# Shaping a helical minibinder against a PAS domain protein

The starting design is a 68-residue minibinder that lays two helices and their connecting loop against a PAS domain-containing protein from Alphaproteobacteria.

Target sequence: MPAPSLHEIEIDQIPSDHPIAVFTQYFGKHKNRHGLLVAEEVDVLTFPTVLPWVLILDELGSKNSEDHTFIYRFVGTGCATLFGVDYTGFLFGDSLPPEATEARYREFLRVQETRKPIYTYTSVPLEGREFKEIYRCCFPATKSGSDLVDRFYCVIAETDRRIRPRP

Starting binder sequence: NLKKEMLMASLKTLIRKLSKGKVDSEEMRELMRQYFKQLEEMKDEMTEKELKEYEELKKQQEEVEKQN

In silico complex, binder last:
């Protein structure tokens, strides 16, 4: 069965109290001169209401740049509930159809190249024959404090999810 | 059960990437070893089919570790 497509949208189409909009403001204030968050400087206490909707992907080292490998470093409880699974510690892509995996890799590469987040919506299957519409955005980051994009802070939540900004 | 399936899937992916020589990372080799350790602790929960898959993957791991 084919996976639902990713549909690119603009941030102004996302409500200001959606987890993605709240994290977008954080990203804009804290990205470094290369357009990246610095992993050791990301303060999760700033975002207790966003954190359930955050997941972290790290790129594992490679001698060949053609074959990218990402691992789930952290999956927020809201994301885990939405997926039905906590993927922390496992490789990205193995639970997705090949075309859906390829689409996400193309997005990751574009973000690595441009240093600008890409906002999308898509559907995810729920139990039964139901689907849930989500917004998703992966924000580029560096583990080393350089211009190397080797981490993503991804924010994924239902389109109707609303949260309070940090107090 | 689901954790076992995800470990097997991630392990197959790691072995494929390492065996082809496109990626040579000690981080990935350590992760592969950690996945096998976790699966070994779950052997009593494996079906006959899963155990056969596990043993085949272990043979492939041994070949990958020899390649350096």
């Amino acid at each position: 069965m084919p996976a639902p497509s990713l549909h690119e949208i603009e941030i102004d189409q996302i409500p200001s109290d959606h987890p993605i909009a709240v994290f977008t403001q954080y990203f804009g204030k804290h990205k470094n001169r290369h357009g990246l968050l610095v992993a050791e400087e990301v303060d999760v206490l700033t975002f207790p209401t966003v954190l359930p909707w955050v997941l972290i992907l790290d790129e594992l080292g490679s001698k060949n740049s053609e074959d990218h490998t990402f691992i789930y470093r952290f999956v927020g409880t809201g994301c885990a509930t939405l997926f039905g699974v906590d993927y922390t510690g496992f490789l990205f892509g193995d639970s997705l159809p090949p075309e859906a995996t390829e689409a996400r890799y193309r997005e990751f590469l574009r973000v690595q190249e441009t240093r600008k987040p890409i906002y999308t919506y898509t559907s995810v299957p729920l139990e039964g024959r139901e689907f849930k519409e989500i917004y998703r955005c992966c924000f580029p980051a560096t583990k080393s404090g350089s211009d190397l994009v080797d981490r993503f802070y991804c924010v994924i939540a239902e389109t109707d999810r609303r949260i309070r900004p940090r107090p | 059960n689901l954790k076992k399936e995800m470990l097997m899937a991630s392990l197959k992916t790691l072995i494929r990437k390492l065996s082809k020589g496109k990626v040579d990372s000690e981080e990935m080799r350590e992760l592969m070893r950690q996945y096998f350790k976790q699966l070994e602790e779950m052997k009593d929960e494996m079906t006959e089919k899963e155990l056969k898959e596990y043993e085949e993957l272990k043979k492939q791991q041994e070949e990958v570790e020899k390649q350096n």

The first helix runs along the target's Val85, Tyr87, Phe90, Leu91 and Asp94, reaching Asp67 and Thr69. The second meets the target's Leu60, Thr69, Ile71, Arg73 and Gly89. Throughout, residues numbered 36 or below are the binder's, and those from 60 upward are the target's. All structures and outcomes here are computed predictions, and none comes from an experiment.

## Polar contacts along the helices

What happens when K17M and Y35W enter the starting design? The binder's Lys17 forms a salt bridge with Asp67 and a hydrogen bond with Thr69, while Tyr35 bonds to the backbone of Gly89. The design comes out far behind in the prediction. It has no reliable bound position, perhaps because methionine cannot make lysine's bonds and tryptophan lacks tyrosine's hydroxyl.

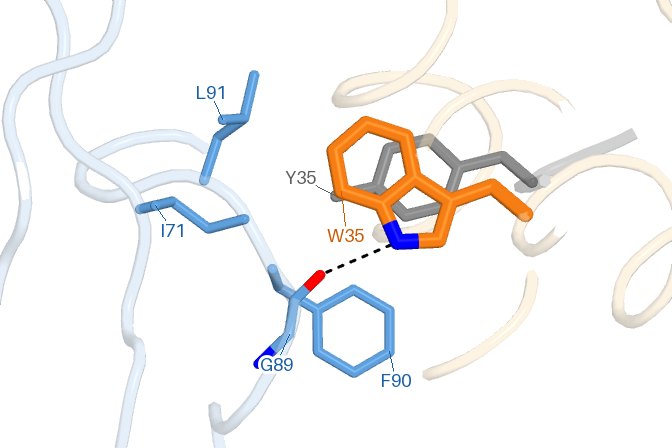
Y35W near the target's Gly89, Phe90 and Leu91, with the old side chain gray, the new one orange and target residues blue. Here and below, any dashes link polar atoms that lie close in one sampled model; only those that persist from model to model count as bonds in the text.

How about L14Y with E27Q, where Leu14 rests on Leu91, and Glu27 touches Leu60 and pairs with Arg73? Predicted affinity is much lower, and the binder's placement becomes uncertain. Tyrosine may crowd the interface, and neutral glutamine cannot form the salt bridge.

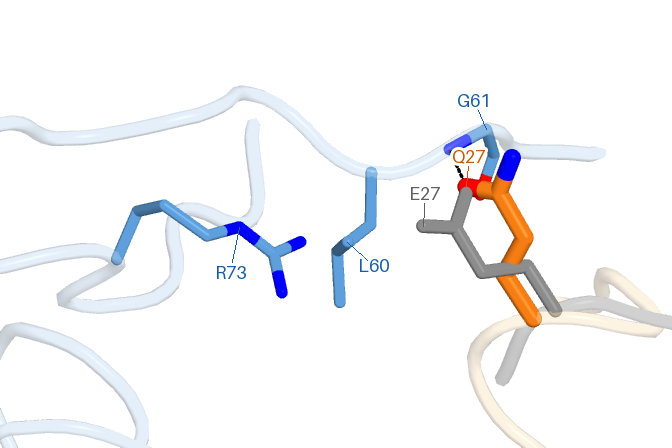
E27Q beside the target's Leu60 and Arg73.

Can lysines go in through S10K and D24K? Ser10 nestles against Leu91, bonding to its backbone, and its own backbone bonds to Asp94; Asp24 has no lasting partner. The pair is predicted to be severely damaging. No convincing complex emerges, plausibly because lysine is too long for serine's niche.

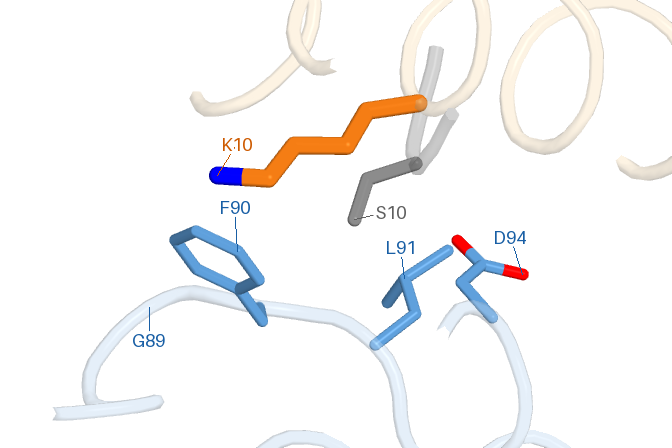
S10K near the target's Leu91 and Asp94.

What follows from K3R and E27L, given that Lys3 only grazes Phe90 and Glu27 pairs with Arg73? This design ranks lower. Arg3 now lies against Phe90 and Leu27 keeps the Leu60 contact, but the salt bridge is gone, which probably costs more than the added packing returns.

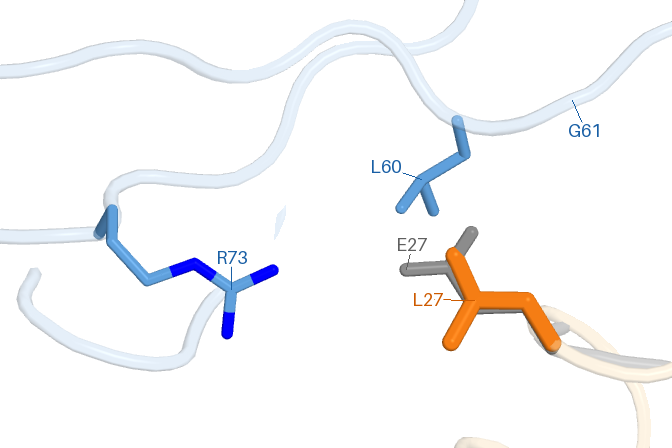
E27L beside the target's Leu60 and Arg73.

## The first helix and its neighbors

What of L2M and L7A, which replace leucines lying on Val85 and Phe90, respectively? The design comes out ahead in the prediction, and both replacements are carried forward. Met2 keeps the Val85 contact, Ala7 hardly reaches Phe90, and Ser10 loses its backbone bond to Asp94. Tyr35 now settles against Phe90, suggesting that the smaller alanine makes room for it, though methionine may also contribute.

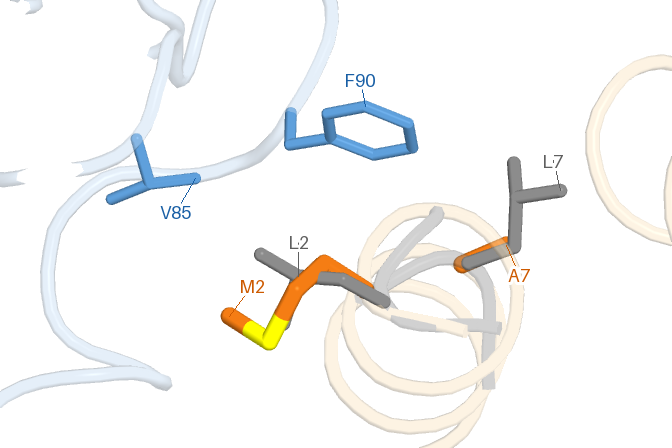
L2M and L7A with the target's Val85 and Phe90.

Do V23L and F36V change anything? Val23, in the loop, skims Ser62, Ser65 and Asp67, while Phe36 has no regular target contact. They are predicted to be tolerated, with no real change, and are not kept. Leu23 meets Asp67 and Leu31 reaches Leu60, but a greasy side chain probably gains little beside a carboxylate.

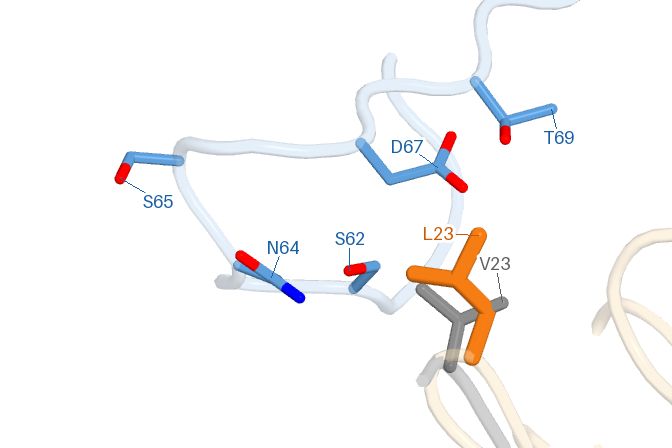
V23L near the target's Ser62, Ser65 and Asp67.

Where do A9G and L14E lead, with Ala9 resting on Asp94 and Leu14 on Leu91? The design ranks far below the best design so far, and it finds no dependable position on the target. Glycine tends to loosen helices, and glutamate puts a charge beside a hydrophobic side chain; either could be responsible.

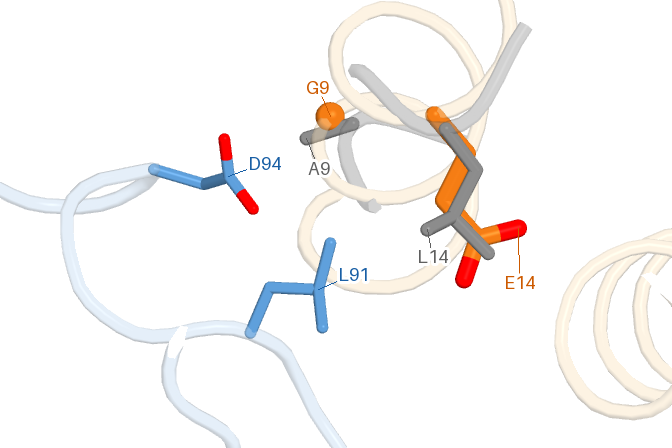
L14E and A9G with the target's Leu91 and Asp94.

How does the binder take M6I with K17M? Met6 covers Val85, Tyr87 and Phe90, and Lys17 bonds to Asp67 and Thr69. Predicted affinity is sharply lower. Ile6 keeps methionine's partners, whereas Met17 merely leans on Asp67, His68 and Thr69. Lys20 takes up a salt bridge to Asp67, apparently without making up for Lys17, although isoleucine's different shape may matter too.

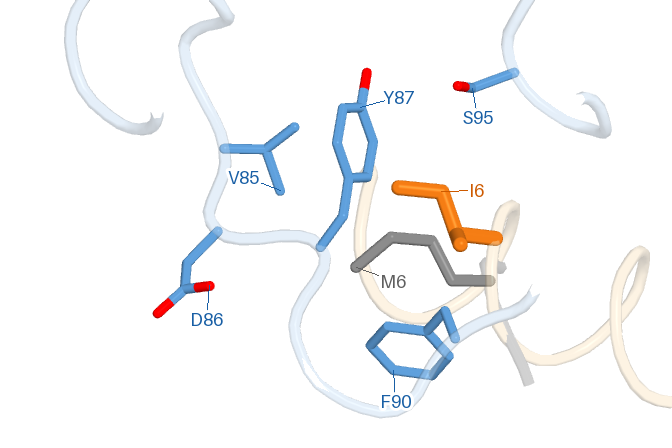
M6I among the target's Val85, Tyr87 and Phe90.

Suppose L14F joins Y35M, where Leu14 touches Leu91 and Tyr35 both bonds to Gly89 and lies on Phe90: what then? The prediction puts this design far behind. Phe14 and Met35 preserve the packing, and the binder's Lys22 gains contacts with Ser62 and Asp67. The missing Gly89 bond and the extra bulk at position 14 are both plausible causes.

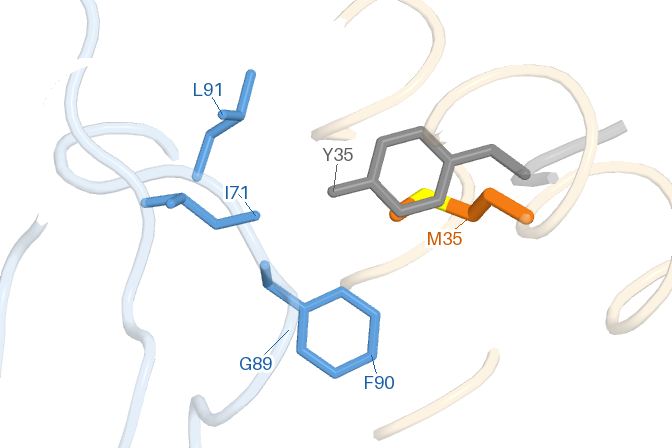
Y35M beside the target's Gly89 and Phe90.

## Facing Leu91 and Asp94

Is there room for S10I and M28I? Ser10 bonds to the Leu91 backbone, and Met28 lies across Leu60 and Thr69. These replacements are predicted to be highly damaging, leaving the binding arrangement unresolved. Isoleucine at position 10 adds branched bulk without a side-chain hydrogen bond, a likely mismatch for an exposed stretch of backbone.

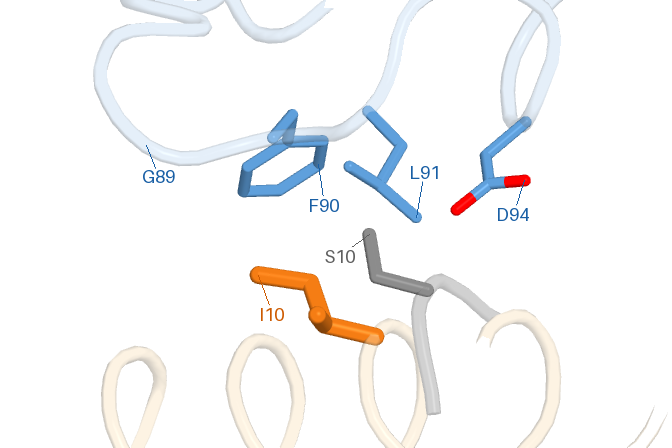
S10I near the target's Leu91 and Asp94.

And if S10M and M28F replace those same residues, at Leu91 and at Leu60 and Thr69? The design ranks much lower, again without a trustworthy placement. Methionine's flexibility may be little help when serine's hydroxyl is missing, and phenylalanine could add crowding of its own.

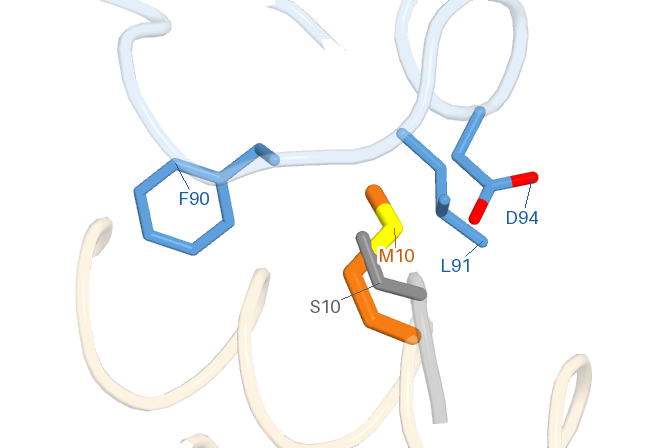
S10M near the target's Phe90, Leu91 and Asp94.

What comes of A7I and S10N, with Ala7 just brushing Phe90 and Ser10 bonded to Leu91? Predicted affinity is lower. Asn10 preserves that bond and adds another to Asp94, which may explain why the binder stays docked. Ile7 contacts Phe90 while Tyr35 loses it, supporting the idea that bulk at position 7 competes with the tyrosine.

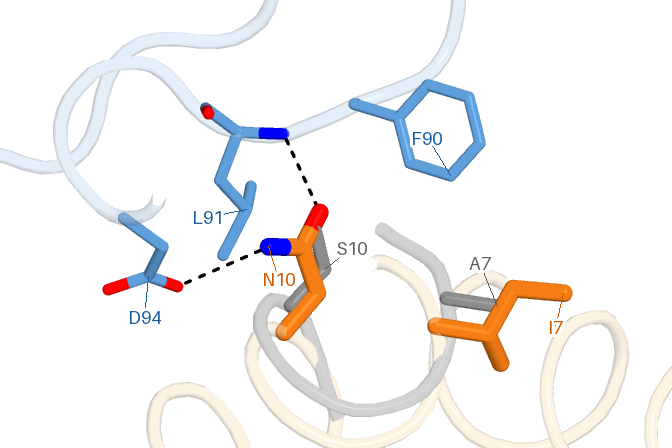
S10N and A7I with the target's Phe90, Leu91 and Asp94.

How do T13N and V23R fare? Thr13 touches Leu91 and bonds to Asp94, while Val23 lightly meets the target loop around Ser65. The design falls behind in the prediction. Asn13 retains both of threonine's partners, Arg23 finds no stable contact, and Met28 leaves Thr69. These modest changes offer no clear explanation.

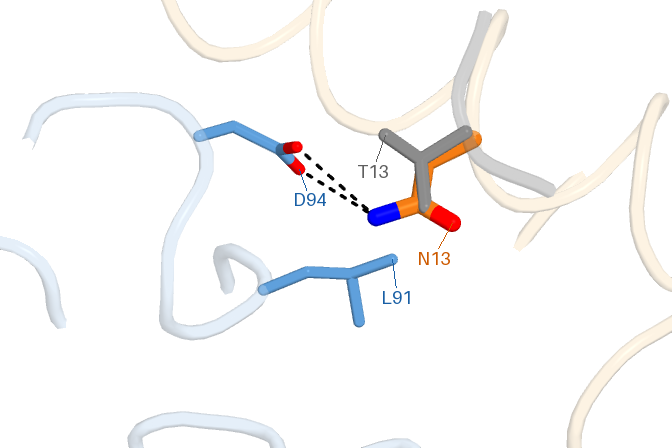
T13N beside the target's Leu91 and Asp94.

Would T13N behave differently alongside A9I, when both Thr13 and Ala9 face Asp94? This combination ranks far lower. Asn13 still bonds to Asp94, as Ser10 now does, but it no longer touches Leu91. Ile9 sits against Asp94, and its bulk may shift the helix enough to disturb that packing.

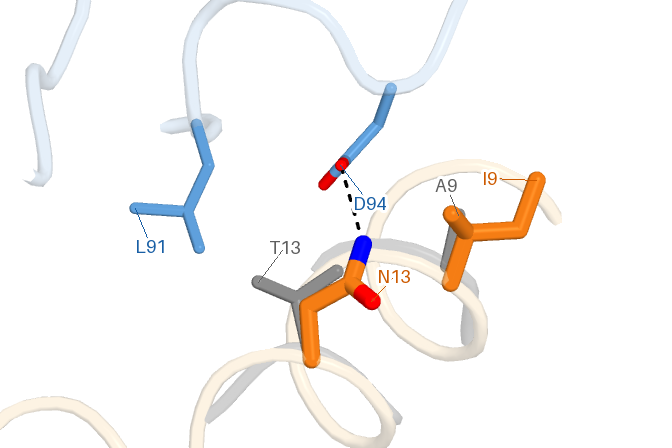
T13N and A9I with the target's Leu91 and Asp94.

## The connecting loop and the helices around it

What does V23L do when paired with M28A? Val23 only skirts the target, and Met28 occupies the surface of Leu60 and Thr69. The pair is predicted to be advantageous, and both replacements are kept. Ala28 drops out of contact, Leu23 takes over Leu60 and Thr69, and Lys22 lies against Asp67. Since V23L brought no gain in the design that retained Met28, alanine probably opens a better seat for the leucine.

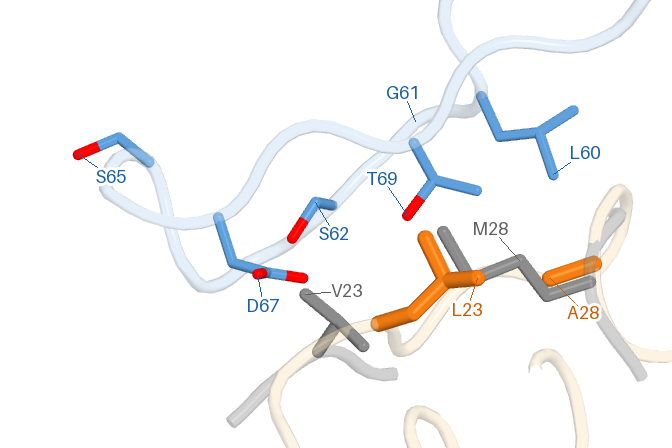
V23L and M28A near the target's Leu60, Asp67 and Thr69.

How does this loop respond to K22H and D24L? Lys22 touches Asp67 and bonds through its backbone to Ser62, while Asp24 rests against Lys63. The design trails far behind the best design so far in the prediction. His22 keeps only Asp67, Leu24 disengages, Leu23 leaves its seat, and Lys17 loses its Thr69 bond. The loop seems to rearrange, and a new salt bridge from Arg16 to Asp94 does not compensate.

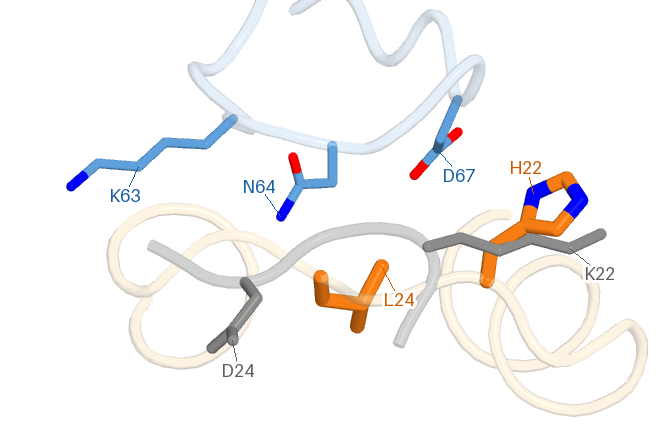
K22H and D24L near the target's Lys63 and Asp67.

What about T13K and D24W, replacing the threonine at Leu91 and Asp94 and the aspartate at Lys63? The design ranks lower. Yet Lys13 keeps Leu91, forms a salt bridge with Asp94 and bonds to the Phe92 backbone, and Trp24 still touches Lys63. The contacts do not explain the decline, though losing a negative charge near Lys63 could contribute.

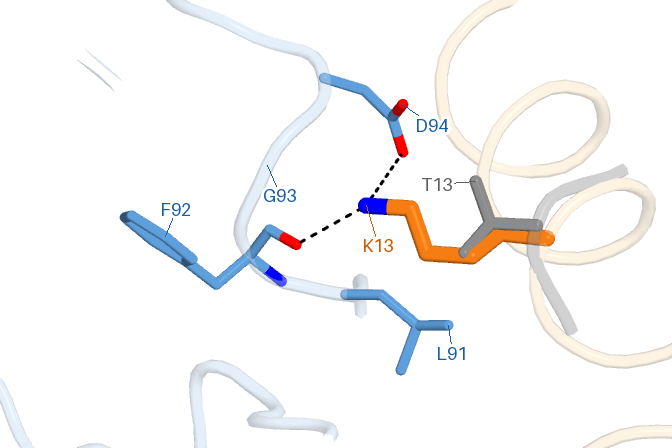
T13K near the target's Leu91, Phe92 and Asp94.

Can the binder accommodate L14E with K22L? By now Leu14 has only glancing contact with Leu60 and Leu91, while Lys22 engages Ser62 and Asp67. Predicted affinity is far lower, with no credible docking. As before, glutamate may be unwelcome among leucines, and Leu22 also removes a positive charge beside Asp67.

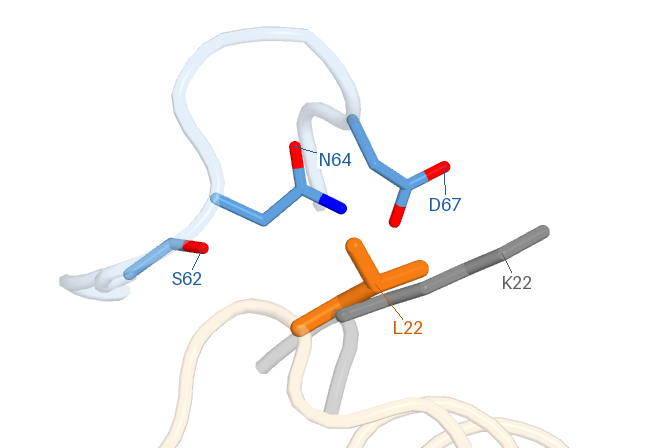
K22L near the target's Ser62 and Asp67, with the variant overlaid on the earlier design's pose.

What is the effect of M6W and Y35N, where Met6 spans Val85, Tyr87 and Phe90, and Tyr35 holds Gly89 and Phe90? The design comes out a long way behind in the prediction. Trp6 keeps the old partners and adds Ser95, while Asn35 preserves both the Gly89 bond and the Phe90 contact. The contacts alone do not account for this; tryptophan may be too large, or asparagine a poor substitute for a ring.

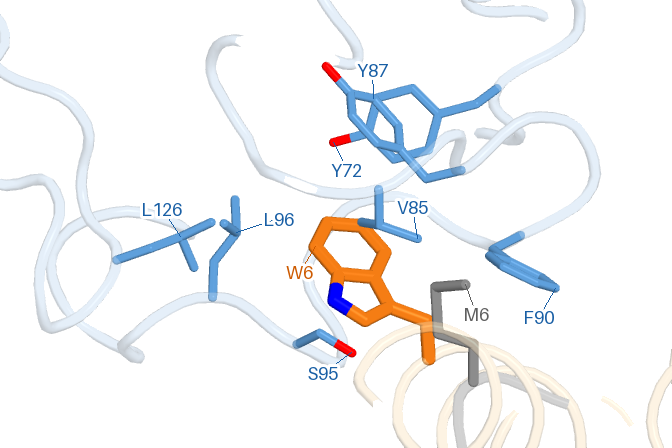
M6W among the target's Val85, Tyr87, Phe90 and Ser95.

## What the target asks of a binder

The best design overall carries L2M, L7A, V23L and M28A. It ranks far above the starting design, and its interface is predicted with confidence.

Final binder sequence: NMKKEMAMASLKTLIRKLSKGKLDSEEARELMRQYFKQLEEMKDEMTEKELKEYEELKKQQEEVEKQN

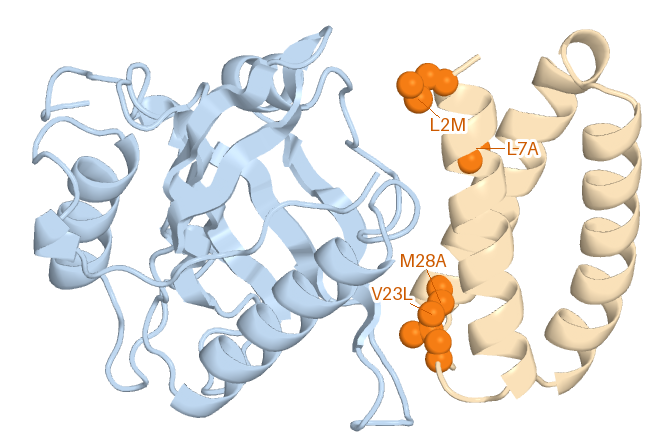
The final complex, with the target pale blue, the binder pale orange and side chains that differ from the start as orange spheres.

Because replacements came in pairs, preferences at single positions remain inferences. The predictions favor moderately sized hydrophobic side chains: Met2 and Met6 over the target's Val85 patch, Leu23 on Leu60 and Thr69, Leu31 on Ile71, and Leu14 near Leu91. Alanines at positions 7 and 28 appear to leave room for Tyr35 and Leu23.

They also favor a specific set of polar partners: small Ser10 at the Leu91 backbone, Thr13 at Asp94, Lys17 at Asp67 and Thr69, Glu27 at Arg73, and Tyr35 at Gly89. In the binder's loop, Lys22, Asp24 and Ser25 follow the target from Gly61 to Asp67.

The changes to avoid, on these predictions, are enlarging positions 9 and 10, putting a charge or an aromatic ring at 14, removing the charges at 17, 22, 24 or 27, and giving up Tyr35. Extra contacts offer no assurance when they come at the expense of this fit.